# A helical minibinder against a DUF4142 protein

The starting design is a 78-residue minibinder that lays its second and third helices against a helical face of its target, a DUF4142 domain-containing protein from the Rhizobium/Agrobacterium group.

Target sequence: MRLIFNLCLLLLTSVPSLAADDAARSKATDFVARAAMSNMFEVEAAKIETAKGKAEDARQFAGDMLKDHGRAGSTLADAAREDGIALPTALDDQYNKKLEALRQSDQANLDQAYLSTQLTAHQEAVALFADYSQNGPDGAVKRASQKILPDLRMHLTRIQGLTSK

Starting design: EEVDFSEFGFEDLDTTPEQKELYEQFLRDYGKAKTNAEKGNVAYRFMKAYSGETDDPAAEAALTRLAEALQEYFARHQ

Backbone model:
Amino acid sequence: MRLIFNLCLLLLTSVPSLAADDAARSKATDFVARAAMSNMFEVEAAKIETAKGKAEDARQFAGDMLKDHGRAGSTLADAAREDGIALPTALDDQYNKKLEALRQSDQANLDQAYLSTQLTAHQEAVALFADYSQNGPDGAVKRASQKILPDLRMHLTRIQGLTSK
Amino acid sequence: EEVDFSEFGFEDLDTTPEQKELYEQFLRDYGKAKTNAEKGNVAYRFMKAYSGETDDPAAEAALTRLAEALQEYFARHQ
């Protein structure tokens, strides 16, 4: 009687747990897609600036972005793998449009276009990671977001200084 | 109004000599910086070096307060 009662109790609690697991997985999948694309965009944008940029401050910032977002990408990929969440393999159309605009910028405008794009991208990334670090479901992806968020805040502080008039 | 760094809790942290020197060097370098770009770069280098020396949640909170205060400062002073 005790064993049967315990088994029935476990079965009664599994239905709400399944619905919560689906919602948690959906939120984690959405975050991973957005975070990975944001990170891929940062790496590709930094490559354009380091290849063609002229202003020393912008080039130094881009070099640091290559390093930091390279490391953040590995951290996110490992966490997504641990949680069983697929990574996107390509940027979406909006990110590709932003990269193409940078590639087509003439040399007189590239540094400023890069820095302006970086300000917007880091404001959006900080908001995304801050929300997920606080409100996301528990798991390796949440821990990765908490580990990466301080770096994004540091980048945002620096880019806000670089873009102040 | 200049940022008051004493309010963020760095001086209350249980820190190593290396962390204390990083903070003191930051205060000196920030005091010499003239432009927002220079101030942002000095702060970035400090925060990156300091966070690499610790996993302490109190240190992370102090770094977050610093970053947020500078973001407000740059928005007001152009």

Helix 2 of the binder runs along the target's Met154, Arg158 and Gly161 and reaches across to the target's Asp68. Helix 3 covers an adjoining strip of the target that includes Arg153, Thr157 and Gln160.

All structures and changes in binding described here are predicted, and none is measured. Each step applies its edits to the parent, the best design up to that point.

## The rim and middle of the site

The first step is S51K/F74Y. The binder's Ser51 only grazes the target's Met154, while Phe74 rests on the target's Thr157, Gln160 and Gly161. Predicted affinity increases, and both edits are carried forward. Lys51 forms a salt bridge with the target's Asp151, and Tyr74 stays on Thr157 and Gln160. The new charge pair is a plausible source of the gain, though neither edit is tested alone.

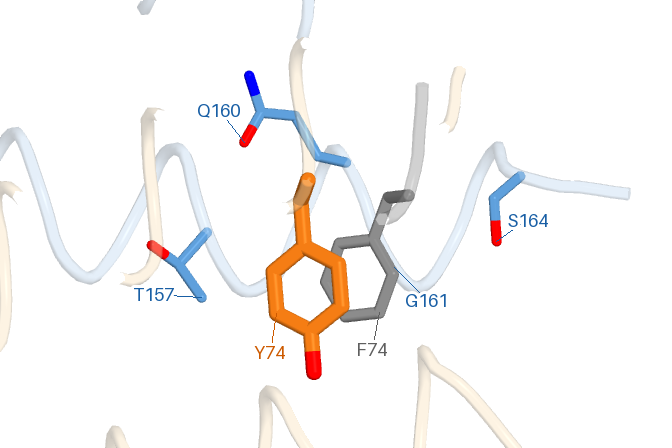
F74Y beside the target's Thr157, Gln160 and Gly161, with the old side chain in gray, the new one in orange and target residues in blue. Throughout, dashed lines are the polar contacts of just the one model drawn; some don't hold up in repeat predictions, and the text doesn't count them.

Y44T/K48I changes the middle of helix 2. Tyr44 lies against the target's Asp64, Met154, His155 and Arg158 and hydrogen-bonds to its Asp68. The binder's Lys48 forms a salt bridge with that same aspartate, close to the target's Arg71. The variant comes out far behind in the prediction. No reliable bound arrangement emerges, probably because threonine is too short to replace the ring and isoleucine cannot pair with a carboxylate.

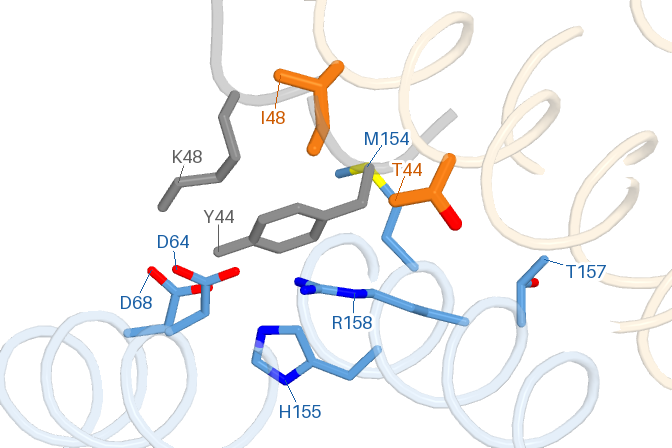
Y44T/K48I with the target's Asp64, Asp68, Met154 and Arg158.

On helix 3, A67V/E68R alters two residues that both lean on the target's Arg153. The predicted effect is negative. Val67 extends its reach to the target's Met154, but Arg68 puts a positive charge beside Arg153. Repulsion is a likely cost, and valine, branched close to the backbone, may also suit the helix less well than alanine.

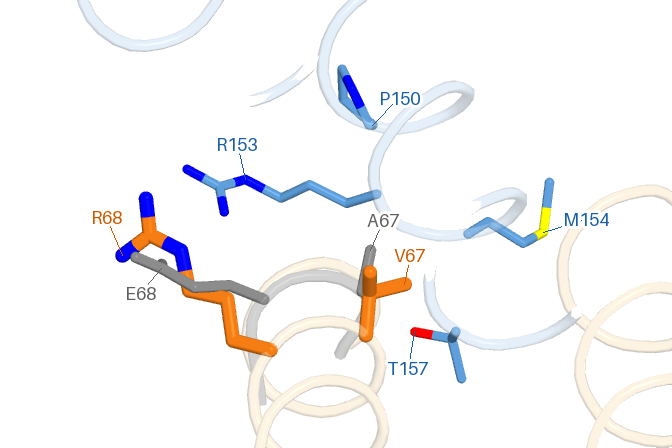
A67V/E68R near the target's Arg153 and Met154.

Y44R/M47Q replaces the tyrosine that bonds to the target's Asp68, along with Met47, which touches the target's Pro150, Asp151 and Met154. The modelled interface deteriorates sharply, and the binder can no longer be placed with confidence. Arginine could in principle pair with the nearby aspartates, but it would also approach the target's Arg158. Both edits probably deprive Met154 of nonpolar cover.

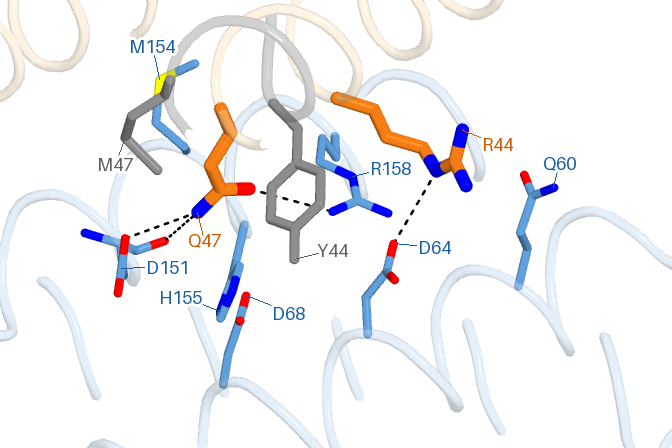
Y44R/M47Q among the target's Asp68, Asp151, Met154 and Arg158.

In A43L/Y74A, one side chain grows and another shrinks. Ala43 contacts the target's Met154, and Tyr74 lies over the target's Thr157 and Gln160. This design scores below the parent. Leu43 meets Thr157 instead of Met154, Ala74 retains only Gln160, and the binder's Leu66 and Leu70 come away from Met154. Either the missing ring or the added bulk at position 43 could be responsible.

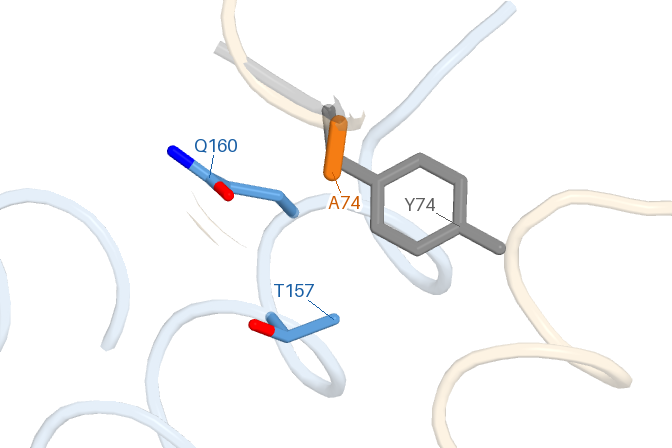
Y74A opposite the target's Thr157 and Gln160.

The next step, K48E/L70Y, reverses the charge of the lysine paired with the target's Asp68 and enlarges a leucine seated on the target's Met154 and Thr157. Predicted affinity decreases greatly. The binder shifts, with Glu48 merely skimming Met154 and Tyr70 lying on Thr157 and Gln160. Glutamate cannot keep the salt bridge and would be repelled by Asp68, which may explain much of the loss, although the larger ring could also displace the binder.

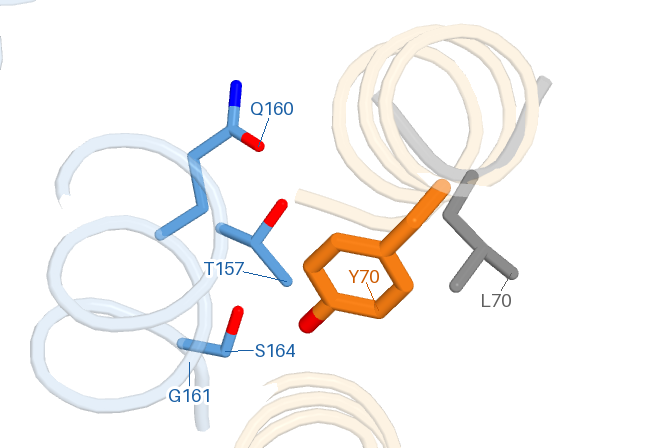
L70Y near the target's Thr157 and Gln160, with the old binder laid onto the new pose.

## Around the target's Arg153 and Arg158

Y44K/A67W exchanges the tyrosine spanning the target's Asp68, Met154 and Arg158, together with the alanine against its Arg153. The result scores far below the parent. In a shifted pose, Trp67 touches the target's Val126 and Arg153 and hydrogen-bonds to Thr157 and the Arg153 backbone. Lys44 still meets Met154, but it makes no bond to Asp68 and sits near the like-charged Arg158. The salt bridge from the binder's Lys51 also breaks. The tryptophan's new contacts apparently cannot offset these losses.

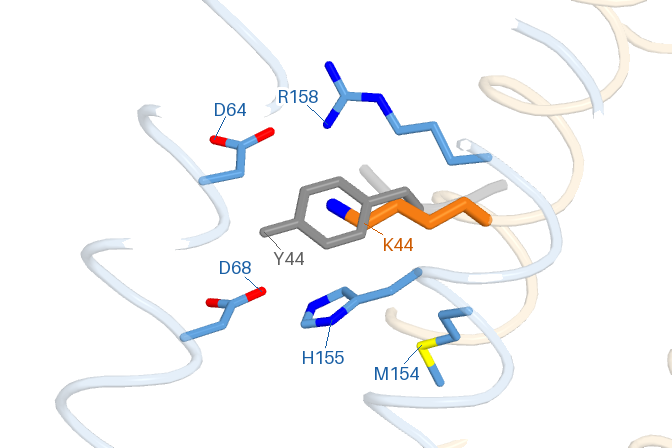
Y44K with the target's Asp68, Met154, His155 and Arg158.

G40E/A67W puts the same tryptophan in place of the alanine beside Arg153, now with Tyr44 intact. The other residue replaced, Gly40, scarcely reaches the target's Thr157 and Arg158. The pair comes out behind in the prediction. Trp67 repeats its contacts, Glu40 settles on the target's Gln160 and Gly161, and the binder again shifts. Large side chains at these close approaches may gain contacts of their own by pushing the helices out of place.

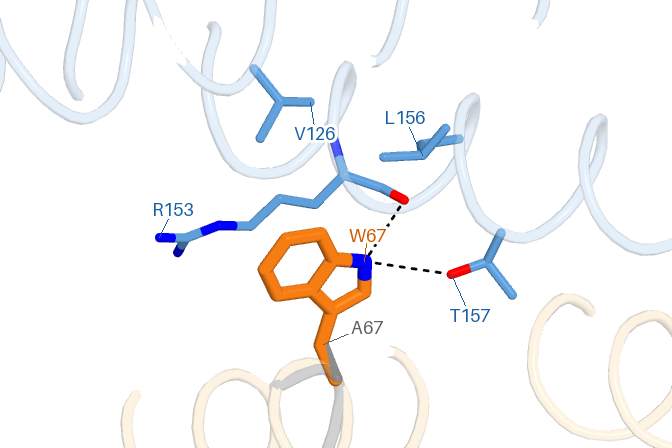
A67W beside the target's Val126, Arg153 and Thr157, with the old binder superimposed on the new pose.

L66G/E68P acts on Leu66, which touches the target's Met154, and Glu68, which touches its Arg153. The predicted effect is strongly negative. The binder adopts a different pose, in which the edited residues only brush the region of the target's Val43, Glu44 and Lys47. Glycine is flexible and proline lacks a backbone amide hydrogen, so together they probably destabilize helix 3.

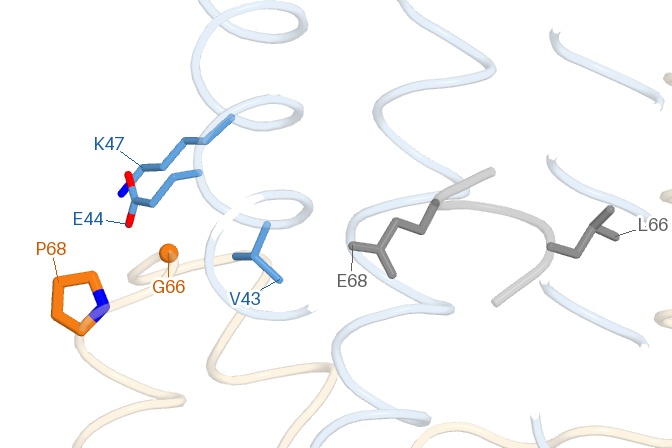
L66G/E68P with the target's Val43, Glu44 and Lys47, the old binder being overlaid on the new pose.

## The binder's tail and the helix faces

R45S/Q78S shortens two polar side chains. Arg45 forms a salt bridge with the target's Asp64 while lying near its Arg158, and the terminal Gln78 lightly touches the target's Leu119, Gln160 and Thr163. Predicted affinity decreases steeply. Ser45 has no lasting contact, and Ser78 just reaches the target's Ser164. Since the tail was only loosely engaged, the lost salt bridge seems the likelier cause.

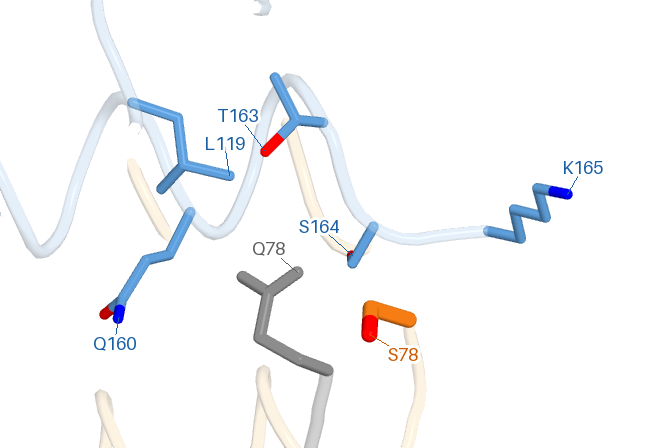
Q78S near the target's Leu119, Thr163 and Ser164.

L70S/Q78W enlarges that loosely held terminal residue and trims the leucine lying on the target's Met154 and Thr157. The modelled interface deteriorates markedly. Trp78 lies against the target's Leu119, Thr163 and Ser164, while Ser70 keeps only Thr157. Extra contact at a flexible end probably does not repay the removal of a hydrophobic side chain from the middle of the interface.

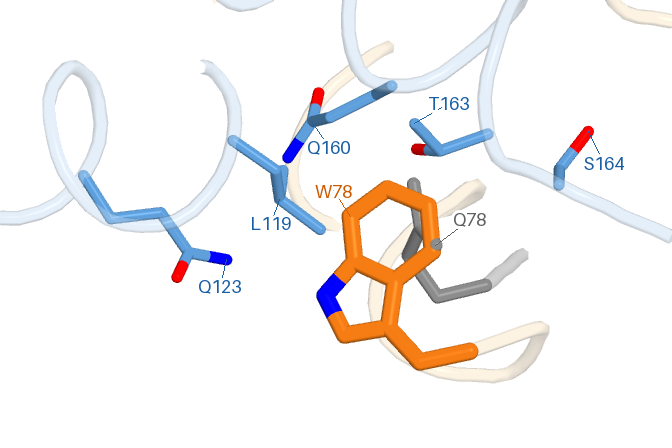
Q78W with the target's Leu119, Thr163 and Ser164.

K48Q/A67L neutralizes the lysine paired with the target's Asp68 and lengthens the alanine on its Arg153. This variant falls far behind in the prediction. Gln48 still hydrogen-bonds to Asp68, and both new side chains touch the target's Met154, which loses contact with the binder's Tyr44 and Ala43. A neutral hydrogen bond may be a poor substitute for the charge pair, and crowding at Met154 may add to the cost.

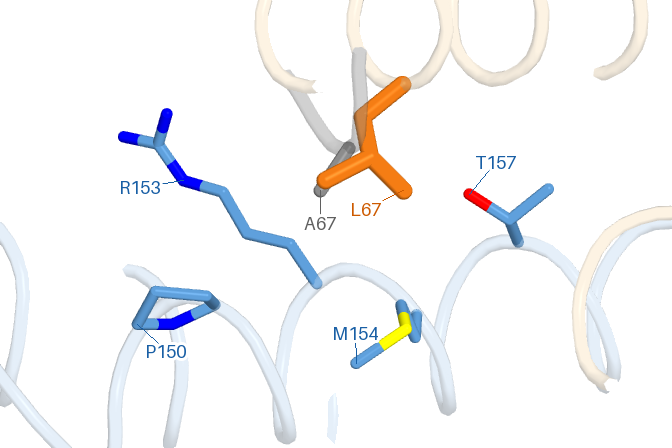
A67L beside the target's Arg153 and Met154.

A43I/L66F adds bulk to two residues that both contact the target's Met154. The design scores far below the parent. Ile43 stays on the methionine, but Phe66 finds no stable partner on the target. The binder's Leu70 also loses Met154, and Tyr74 loses the target's Gln160. The larger side chains may disturb the fit between the two helices, although the contacts alone do not explain so large a drop.

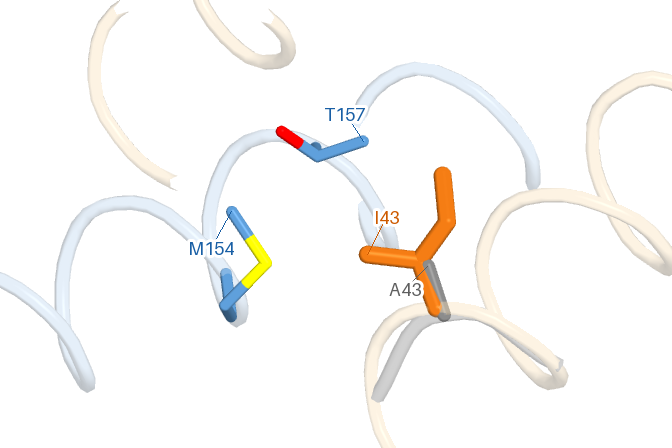
A43I facing the target's Met154 and Thr157.

## Along the target's Thr157 and Gly161

G40A/H77Q changes Gly40, in marginal contact with the target's Thr157 and Arg158, and His77, a tail residue with no consistent target contact. The modelled interface improves, and the variant becomes the parent. Ala40 fits against the target's Arg158 and Gly161, whereas Gln77 only grazes its Ser164 and Lys165. The binder's Asn41 gains a hydrogen bond to the target's Asp57. The added methyl group plausibly fills a small gap and steadies helix 2, though a contribution from Gln77 cannot be excluded. Tyr44 gives up its packing against the target's Asp64 and Asp68, so that packing appears dispensable.

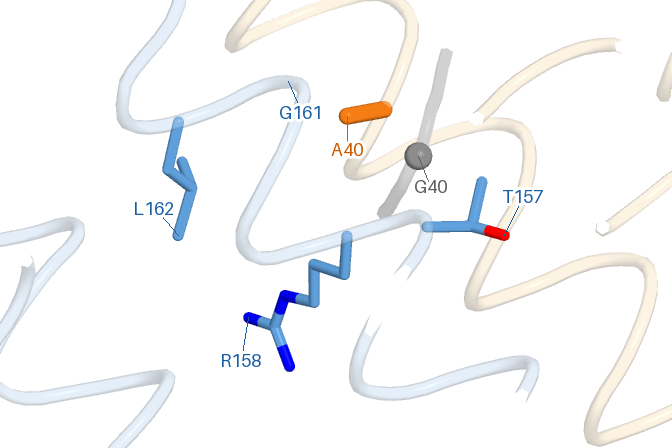
G40A with the target's Thr157, Arg158, Gly161 and Leu162.

Q71I/Y74F removes polar groups from helix 3. The binder's Gln71 lies on the target's Leu156, Thr157 and Gln160 and hydrogen-bonds to the last of these. In this parent, Tyr74 covers the target's Thr157, Gln160 and Gly161. The pair comes out ahead in the prediction, and both edits are kept. Ile71 rests on Leu156 and Thr157, and the restored Phe74 on Gln160 and Gly161. A nonpolar partner for Leu156 may be worth more than a hydrogen bond that must compete with water.

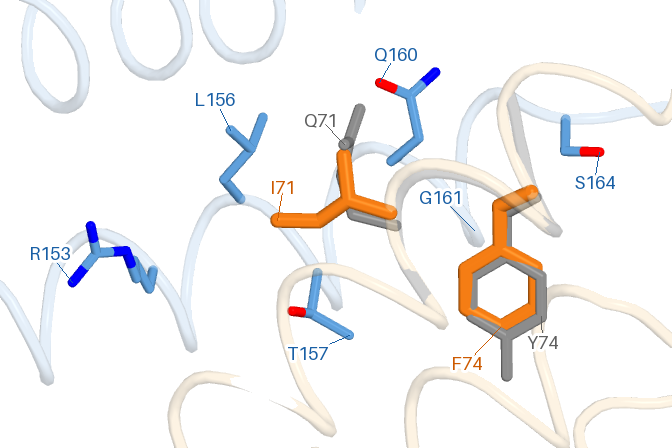
Q71I/Y74F along the target's Leu156, Thr157, Gln160 and Gly161.

T64Q/A67P involves the binder's Thr64, which touches the target's Arg153, and Ala67, whose backbone hydrogen-bonds to the target's Thr157. Predicted affinity decreases, so the parent stands. Pro67 preserves the hydrogen bond and contacts Arg153, but Gln64 hardly reaches that arginine. Strain from a proline within the helix and looser packing at position 64 are both plausible causes.

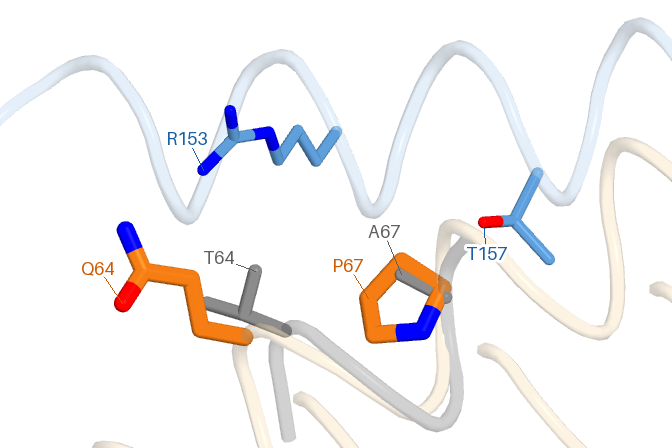
T64Q/A67P next to the target's Arg153 and Thr157.

## The interface as a whole

The best design carries G40A/S51K/Q71I/H77Q, with position 74 back at its original phenylalanine. It scores far above the starting design, and its interface is predicted with confidence.

Final design: EEVDFSEFGFEDLDTTPEQKELYEQFLRDYGKAKTNAEKANVAYRFMKAYKGETDDPAAEAALTRLAEALIEYFARQQ

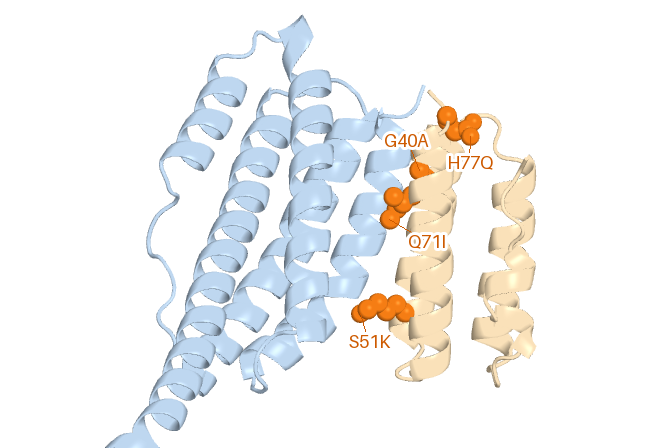
The whole final complex, with the target in pale blue, the binder in pale orange and the side chains that differ from the start as orange spheres.

Because the edits come in pairs, the preferences of single positions are inferences. On helix 2, the predictions favor a tyrosine at position 44 and a lysine at 48, both bonded to the target's Asp68, with the tyrosine ring and Met47 covering the target's Met154. They also favor an alanine at 40 against the target's Arg158 and Gly161, and keeping Arg45. Asn41 supplies hydrogen bonds to the target's Asp57 and Arg158. Lysine suits position 51, although in the final model it lies on the target's Pro150 and Met154 without its earlier salt bridge.

On helix 3, the predictions favor hydrophobic side chains at 70 and 71 over the target's Leu156 and Thr157, an aromatic ring at 74 over its Gln160 and Gly161, and a glutamate at 68 to pair with its Arg153. They disfavor added bulk at binder positions 43 and 67, a long acidic side chain at 40, positive charge at 44 or 68, loss of the positive charge at 48, and glycine or proline within helix 3.